Shaping an antibody against a Clostridium DUF2383 protein

An aspartate on a helix of the target, a DUF2383 domain-containing protein from Clostridium, meets several residues of the starting antibody Fv at once. All structures and binding changes here are computed, not measured.

Target sequence: MDTESLNEYLQGIYMGIESFKGFENKCNVEDSLKALVSETKSMYHNHAAIISDRIMDLGGDPPKSLSMAGKMAEKMSEVKNIFVNTEEEIRDKAIESMKMGIDLEEKFLQNHPDIDGESKTLIQGTIKEDKDQLQKFMN

Starting design: VH: EVQLQESGPGLVKPSETLSLTCTVSGFSLEIPGISWVRQPPGKGLEWLGVMNNDGSADYNSVFKSRLTISKDNSKNQVSLKLSSVTAADTAVYYCARLNSSLLAFAYWGQGTLVTVSS VL: DIVLTQSPDSLAVSLGERATINCRASESLLKNGKNLLHWFQQKPGQPPKLLIYRASYRASGIPDRFSGSGSRTDFTLTISSLQAEDVAVYYCHQNNRYPYTFGGGTKVEIK

In silico complex, binder last:
Amino acid sequence: MDTESLNEYLQGIYMGIESFKGFENKCNVEDSLKALVSETKSMYHNHAAIISDRIMDLGGDPPKSLSMAGKMAEKMSEVKNIFVNTEEEIRDKAIESMKMGIDLEEKFLQNHPDIDGESKTLIQGTIKEDKDQLQKFMN
Amino acid sequence: EVQLQESGPGLVKPSETLSLTCTVSGFSLEIPGISWVRQPPGKGLEWLGVMNNDGSADYNSVFKSRLTISKDNSKNQVSLKLSSVTAADTAVYYCARLNSSLLAFAYWGQGTLVTVSS
Amino acid sequence: DIVLTQSPDSLAVSLGERATINCRASESLLKNGKNLLHWFQQKPGQPPKLLIYRASYRASGIPDRFSGSGSRTDFTLTISSLQAEDVAVYYCHQNNRYPYTFGGGTKVEIK
Repeated sequence: MDTESLNEYLQGIYMGIESFKGFENKCNVEDSLKALVSETKSMYHNHAAIISDRIMDLGGDPPKSLSMAGKMAEKMSEVKNIFVNTEEEIRDKAIESMKMGIDLEEKFLQNHPDIDGESKTLIQGTIKEDKDQLQKFMN
Repeated sequence: EVQLQESGPGLVKPSETLSLTCTVSGFSLEIPGISWVRQPPGKGLEWLGVMNNDGSADYNSVFKSRLTISKDNSKNQVSLKLSSVTAADTAVYYCARLNSSLLAFAYWGQGTLVTVSS
Repeated sequence: DIVLTQSPDSLAVSLGERATINCRASESLLKNGKNLLHWFQQKPGQPPKLLIYRASYRASGIPDRFSGSGSRTDFTLTISSLQAEDVAVYYCHQNNRYPYTFGGGTKVEIK
């Protein structure tokens, strides 16, 4: 597995982090949703650490933050969501974002069948955690 | 490149508070936790506690009543405060970071000696 | 607290000969299929250096003369052919649960 593919995977995690920073900022401090959004952001930070450290272990140079293209994409998404303000609207967007992330992670594994076993195991673990976390939003 | 560096006074008087700072680079403090480990001269290693990425801390119960670990994300720093020190607290103090894929402490600072003496 | 008992406390080995260090944990270190027992080398004036993680995997840049084995409570670090630069103190370490703990250390010297 070349580390360039893992760099692109890590960029997806950074996009998730930025999206959930945005959701967190829209939540009221009193809302139970804010705690769940913050927990999910922390989970994505941990996933980023796992993949970043794996890239370094493979001799690669992982990105330390979202790329310029990724920052522009997140800014455009923020403009689209300017009218997302209720707890229900924020929850729905968070669910949509998480589902999209899981789909992209699963497609990454499908598109890299030659991935080394340890990297595959790490990514499968992050997908499982993403799915478990998503269930918390849907209840 | 992951780097950690400890700093602080090398001499602390008994009964006072030992205060150290770990400055980090090559990663965000939001990503992984930073632990403090100490080593009295000629002795083994003792884990003191960890500052987690969410801002919470976990402490070795032996030190919990005297120990505070905190962080400042804007300065990329994790701080250690140990109150009511005695000569037994003389040690080299390290900050260390877990490699999250290996699940092991792969990244260490160089350490700083703190001597507790009147 | 999980107690790690290392043996021997010190070990003198001729150059090119095998050195064997044991670590016994007071409870199983197996968590989610992984033995959370690690080995560190420490030379005077230096921080600990990770040698072996999760019982048996060599860290990056570690020579293949270093190997780890064992599971659950009984673990071994082996240096198959001792070199002069291997003179150090070796520690086992667990991060299975808080507080994280270290073994007492094994000083390895040339005979």

Heavy-chain residues carry H:, light-chain residues L:, and target residues no prefix. Numbering is sequential along each chain.

The aspartate is D53. In CDR-H3, H:R97 forms a salt bridge with it, H:N99 packs against it, and H:S100 and H:Y107 hydrogen-bond to it. Each round makes its swaps on the running best, initially the starting design.

H:L98, in CDR-H3, only grazes D53. Does H:L98G make the binder stick better? No, predicted binding is far worse, and the variant finds no reliable pose. So faint a contact cannot explain that; the leucine may instead support the loop, which glycine would leave too flexible.

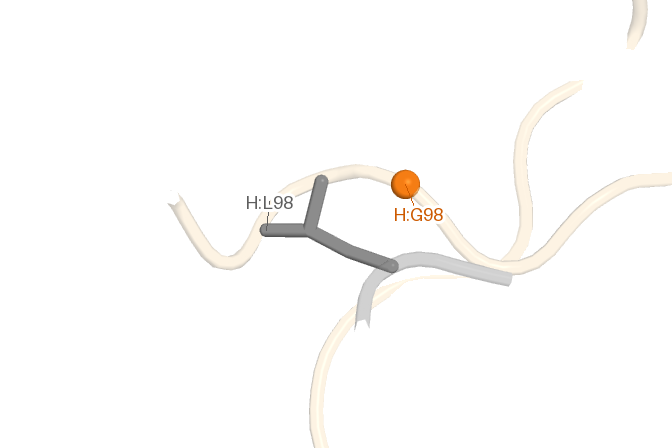
H:L98G overlaid on the earlier pose, with no target residue near enough to draw; close-ups show old side chains in gray, new ones in orange and target residues in blue. In every panel, a dashed line is a polar contact in that particular model; the text follows the consensus of the predictions, so the two can differ.

H:D54, in CDR-H2, brushes S42, while H:S101, in CDR-H3, lies against R54 and hydrogen-bonds to D57. Does H:D54K with H:S101N weaken binding? Yes, sharply, in the prediction. No convincing complex forms. The charge reversal or crowding by the larger asparagine could be responsible.

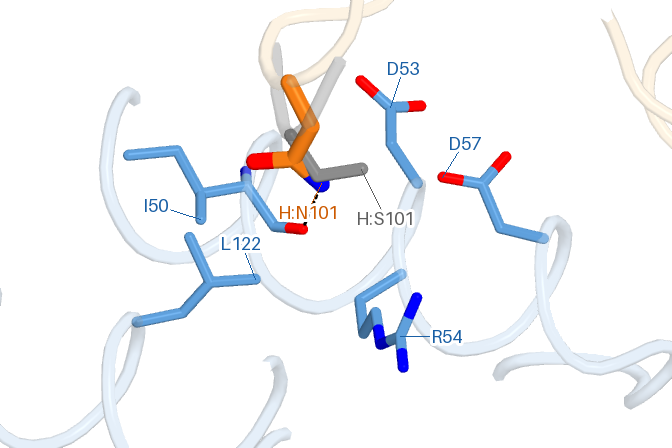
H:S101N with I50, D53, R54, D57 and L122.

H:N53, in CDR-H2, skims S42, H45 and N46, and H:N99 rests on D53 while hydrogen-bonding to D57. True or false: H:N53R with H:N99D would outperform the running best? False, it is predicted to fall far behind, with no dependable pose. An aspartate placed beside two target aspartates is likely to be repelled, though the bulky arginine may also contribute.

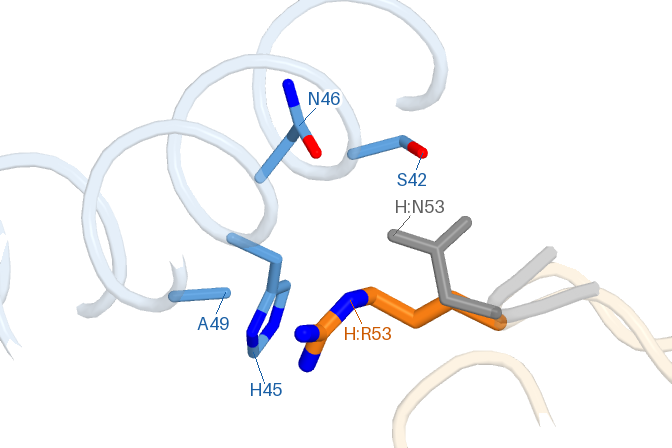
H:N53R overlaid on the earlier pose, with S42, H45, N46 and A49.

H:E30, in CDR-H1, packs against H45, near the light contacts of H:N53. Would H:E30G with H:N53T improve the grip? No, modelled binding is worse. Neither replacement keeps a stable contact, so this edge of the interface may simply be thinner, though the cost cannot be assigned to either swap.

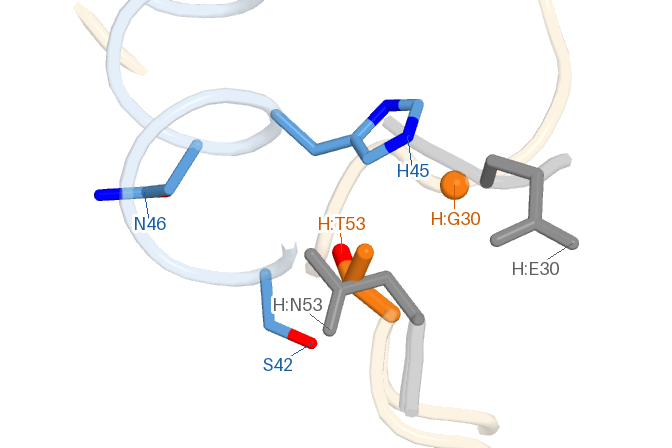
H:E30G and H:N53T with S42, H45 and N46.

H:L98 grazes D53, and the framework residue L:Y53 grazes E118. Does H:L98F with L:Y53D loosen the hold? Yes, it is expected to, by a lot. The binder has no trustworthy placement. The ring may not fit where leucine did, or the new aspartate may repel E118.

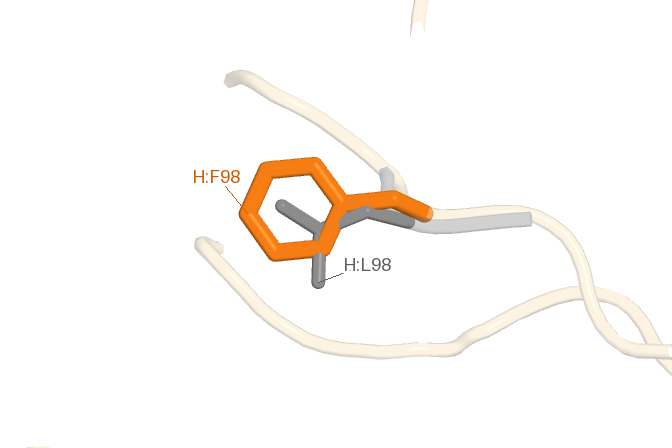
H:L98F, with no target residue near enough to draw.

H:E30 leans on H45, and L:Y53 just reaches E118. True or false: H:E30D with L:Y53P would beat the running best? False, the two are predicted to roughly tie. Both positions lose touch with the target, while L:Y57 gains a hydrogen bond to R54. The old contacts may be minor, or the new bond may compensate. Neither swap is kept.

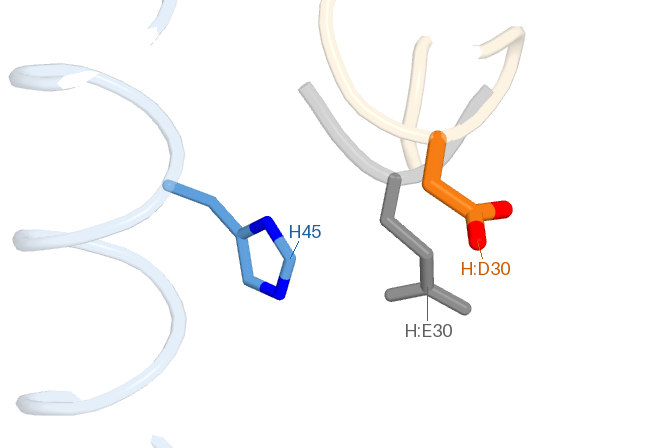
H:E30D with H45.

H:S100, in CDR-H3, packs on A49 and I50 and makes a backbone hydrogen bond with D53. Does H:S100V help, combined with H:E30D at the H45 contact? No, computed binding is much worse, and no pose is credible. Since H:E30D was tolerated in the previous pairing, suspicion falls on valine, whose branch next to the backbone may sit awkwardly here.

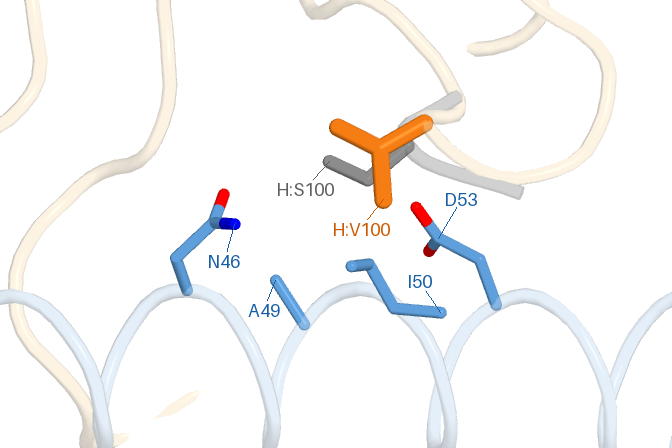
H:S100V with N46, A49, I50 and D53.

H:S100 meets A49, I50 and D53, and H:S101 meets R54 and D57. Does H:S100Q with H:S101A weaken binding? No, it is predicted to strengthen it, and this becomes the running best. H:Q100 keeps the serine's contacts, while H:A101 gives up the D57 hydrogen bond and packs on both D53 and R54. A longer neutral side chain beside a small nonpolar one may fit the helix more closely, but the credit belongs to the pair.

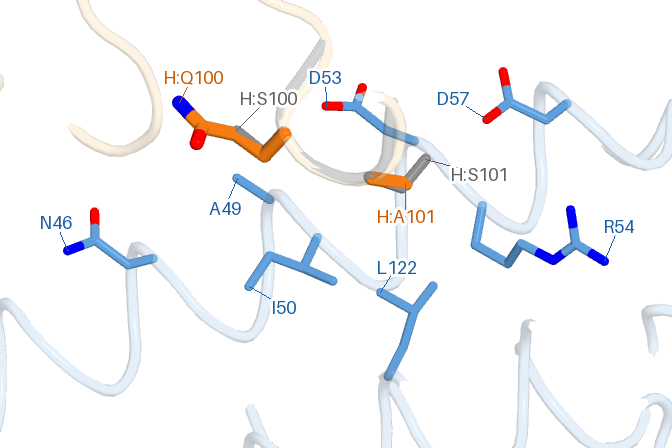
H:S100Q and H:S101A with A49, I50, D53, R54 and D57.

H:L102, in CDR-H3, rests against D57. True or false: H:L102F would outperform the running best? False, it is expected to do far worse. The phenylalanine still packs on D57, but H:A101 loses its packing on D53. The rigid ring may nudge the loop out of its close fit.

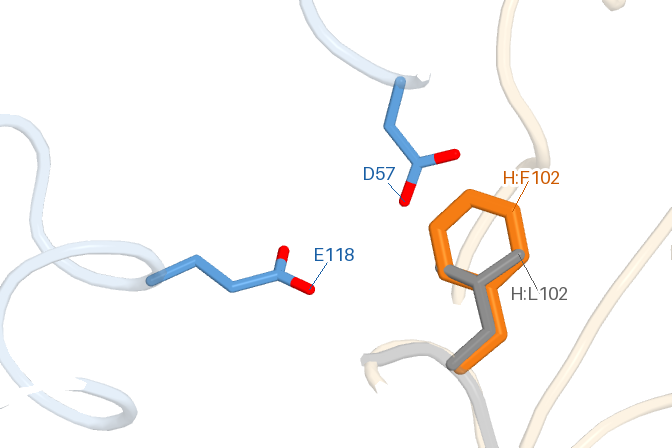
H:L102F with D57 and E118.

H:L98 barely reaches D53, and L:Y57, in CDR-L2, has no lasting target contact. Do H:L98I and L:Y57N make the binder stick better? Yes, predicted binding improves, and both are carried forward. Isoleucine still only grazes D53, asparagine makes no steady contact, and H:L102 stops packing on D57. The contacts do not explain the gain; a subtle change in loop support is possible.

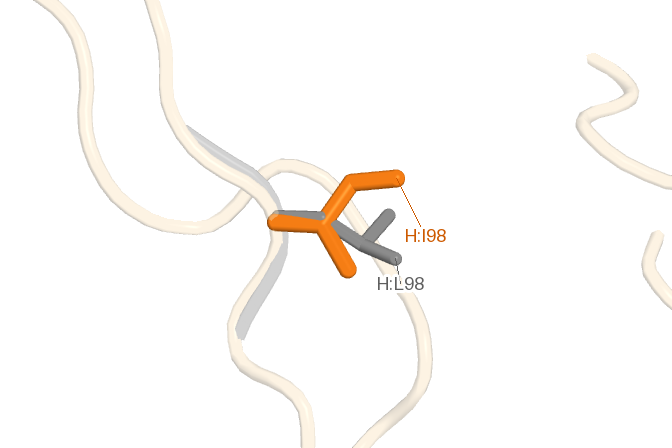
H:L98I, with no target residue near enough to draw.

H:P32, in CDR-H1, packs on N46 and A49, while H:Q100 contacts A49, I50 and D53. Does H:P32Y with H:Q100E weaken binding? Yes, greatly, according to the prediction, and no reliable pose remains. Glutamate brings negative charge close to D53, a plausible cause, but the tyrosine could also be hard to accommodate.

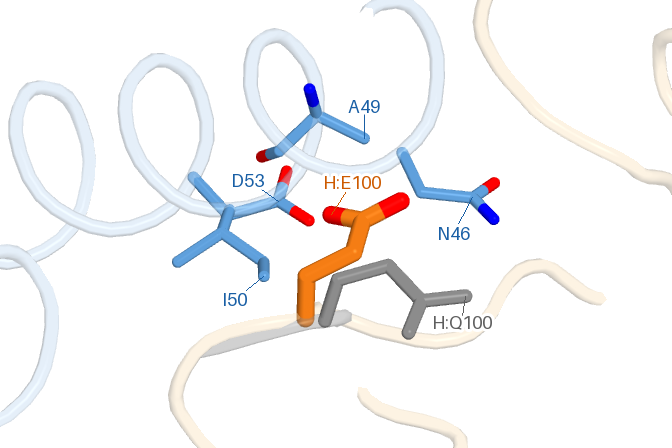
H:Q100E overlaid on the earlier pose, with N46, A49, I50 and D53.

H:N53 still brushes S42, H45 and N46. True or false: H:N53D would come out ahead? False, the prediction is about level, and the swap is not kept. The aspartate has no steady contact, H:I31 loses its packing on A49, and L:R54 loses its salt bridge to E118. The contacts leave the tie unexplained, though it suggests that these interactions are not indispensable.

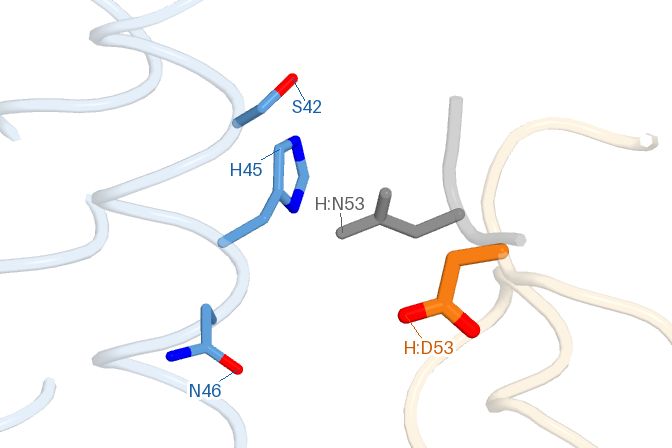
H:N53D with S42, H45 and N46.

H:G26, in CDR-H1, just touches K64 in a target loop, and L:R54, in CDR-L2, pairs with E118. Does H:G26N with L:R54Y tighten binding? No, modelled binding is worse. The asparagine only grazes K64, and the tyrosine holds no contact. Removing the positive charge opposite E118 may hurt, but that bridge vanished without clear cost in the previous round, so losing the glycine's backbone freedom may matter too.

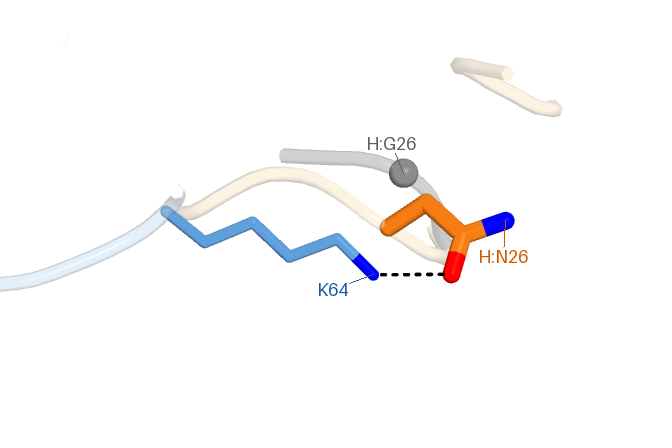
H:G26N with K64.

H:P32 sits against N46 and A49. Does H:P32F, on its own, weaken binding? No, it is predicted to strengthen it, giving a new running best. The ring packs on A49 and D53, and neighboring H:I31 now reaches H45 and A48, although H:Y107 loses its hydrogen bond to D53. Broader packing over the helix, where small alanines leave room, probably outweighs that loss. The result also makes bulk alone an unlikely explanation for the earlier setback with tyrosine and glutamate.

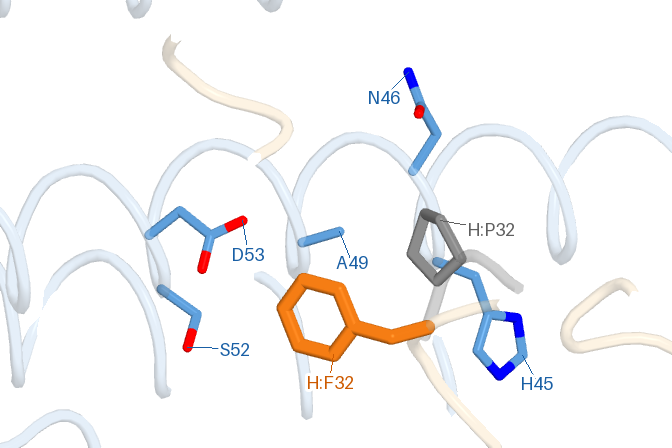
H:P32F with H45, N46, A49, S52 and D53.

H:Q100 contacts A49, I50 and D53, and H:A101 packs on D53 and R54. True or false: H:Q100V with H:A101S would outperform the running best? False, it is predicted to underperform. Yet valine keeps the glutamine's contacts, serine adds back the D57 hydrogen bond, and H:F32 gains packing on S52. The contacts do not account for the decline. Both variants with valine here lose ground, hinting at a poor fit, though neither isolates it.

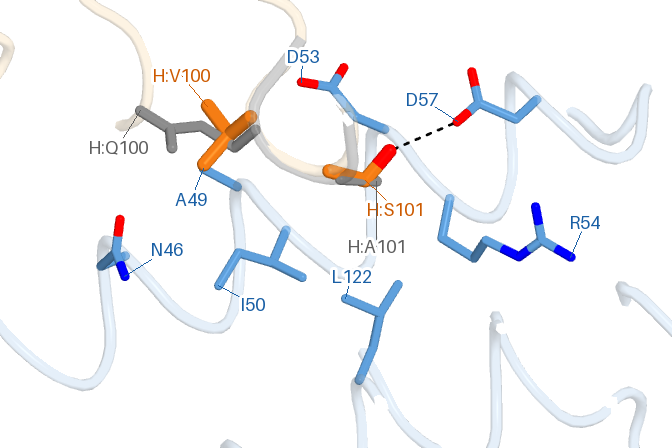
H:Q100V and H:A101S with A49, I50, D53, R54 and D57.

H:S28, in CDR-H1, skims K64, and H:L102 now only brushes D57 and E118. Would H:S28W with H:L102R make the binder stick better? No, computed binding is far worse, even though tryptophan packs on K64 and S65 and arginine forms a salt bridge with D57. The new contacts do not explain this. As with phenylalanine earlier, a larger residue in place of H:L102 may disturb the loop, though the tryptophan could share the blame.

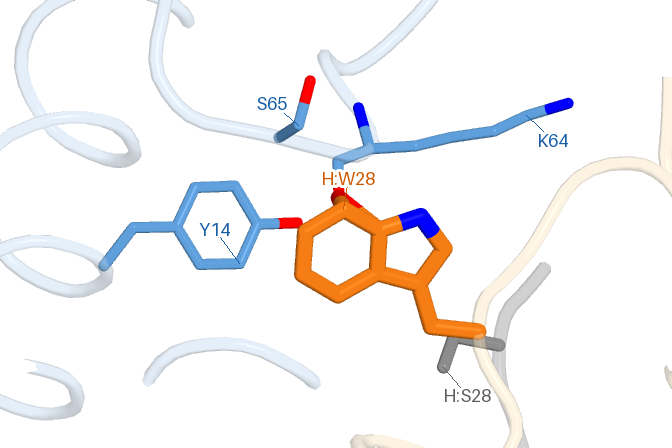
H:S28W with Y14, K64 and S65.

The best design overall carries H:P32F, H:L98I, H:S100Q, H:S101A and L:Y57N. It is predicted to bind far better than the start, with a confidently modelled interface.

Final design: VH: EVQLQESGPGLVKPSETLSLTCTVSGFSLEIFGISWVRQPPGKGLEWLGVMNNDGSADYNSVFKSRLTISKDNSKNQVSLKLSSVTAADTAVYYCARINQALLAFAYWGQGTLVTVSS VL: DIVLTQSPDSLAVSLGERATINCRASESLLKNGKNLLHWFQQKPGQPPKLLIYRASNRASGIPDRFSGSGSRTDFTLTISSLQAEDVAVYYCHQNNRYPYTFGGGTKVEIK

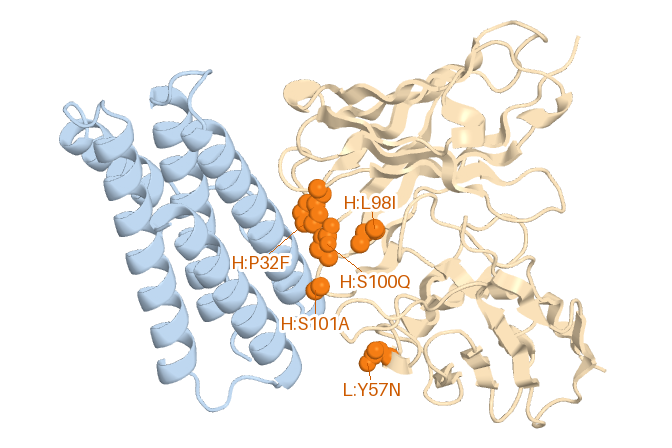
The final complex, with the target in pale blue, the binder in pale orange and side chains that differ from the start as orange spheres.

What does this target want from a binder? The predictions favor close packing along the helix from H45 to D57, centered on D53. Positively charged H:R97 pairs with D53, neutral H:N99 hydrogen-bonds to D57, and nonpolar H:I31 and H:F32 cover the patch around A49. That phenylalanine is the only gain traced to a single swap. Long, neutral H:Q100 and small H:A101 are favored together, as are aliphatic H:I98 and L:N57. At the edges, H:V2 packs on M56 and L:R54 pairs with E118, though neither is shown to be essential.

The predictions argue against glycine in place of H:L98 and phenylalanine in place of H:L102. More tentatively, since these swaps came in pairs, they discourage acidic residues at heavy-chain positions 99 and 100, valine at 100 and a ring at 98. An extra hydrogen bond or salt bridge to D57 is no guarantee of better predicted binding; how the loops fit the helix appears to matter more.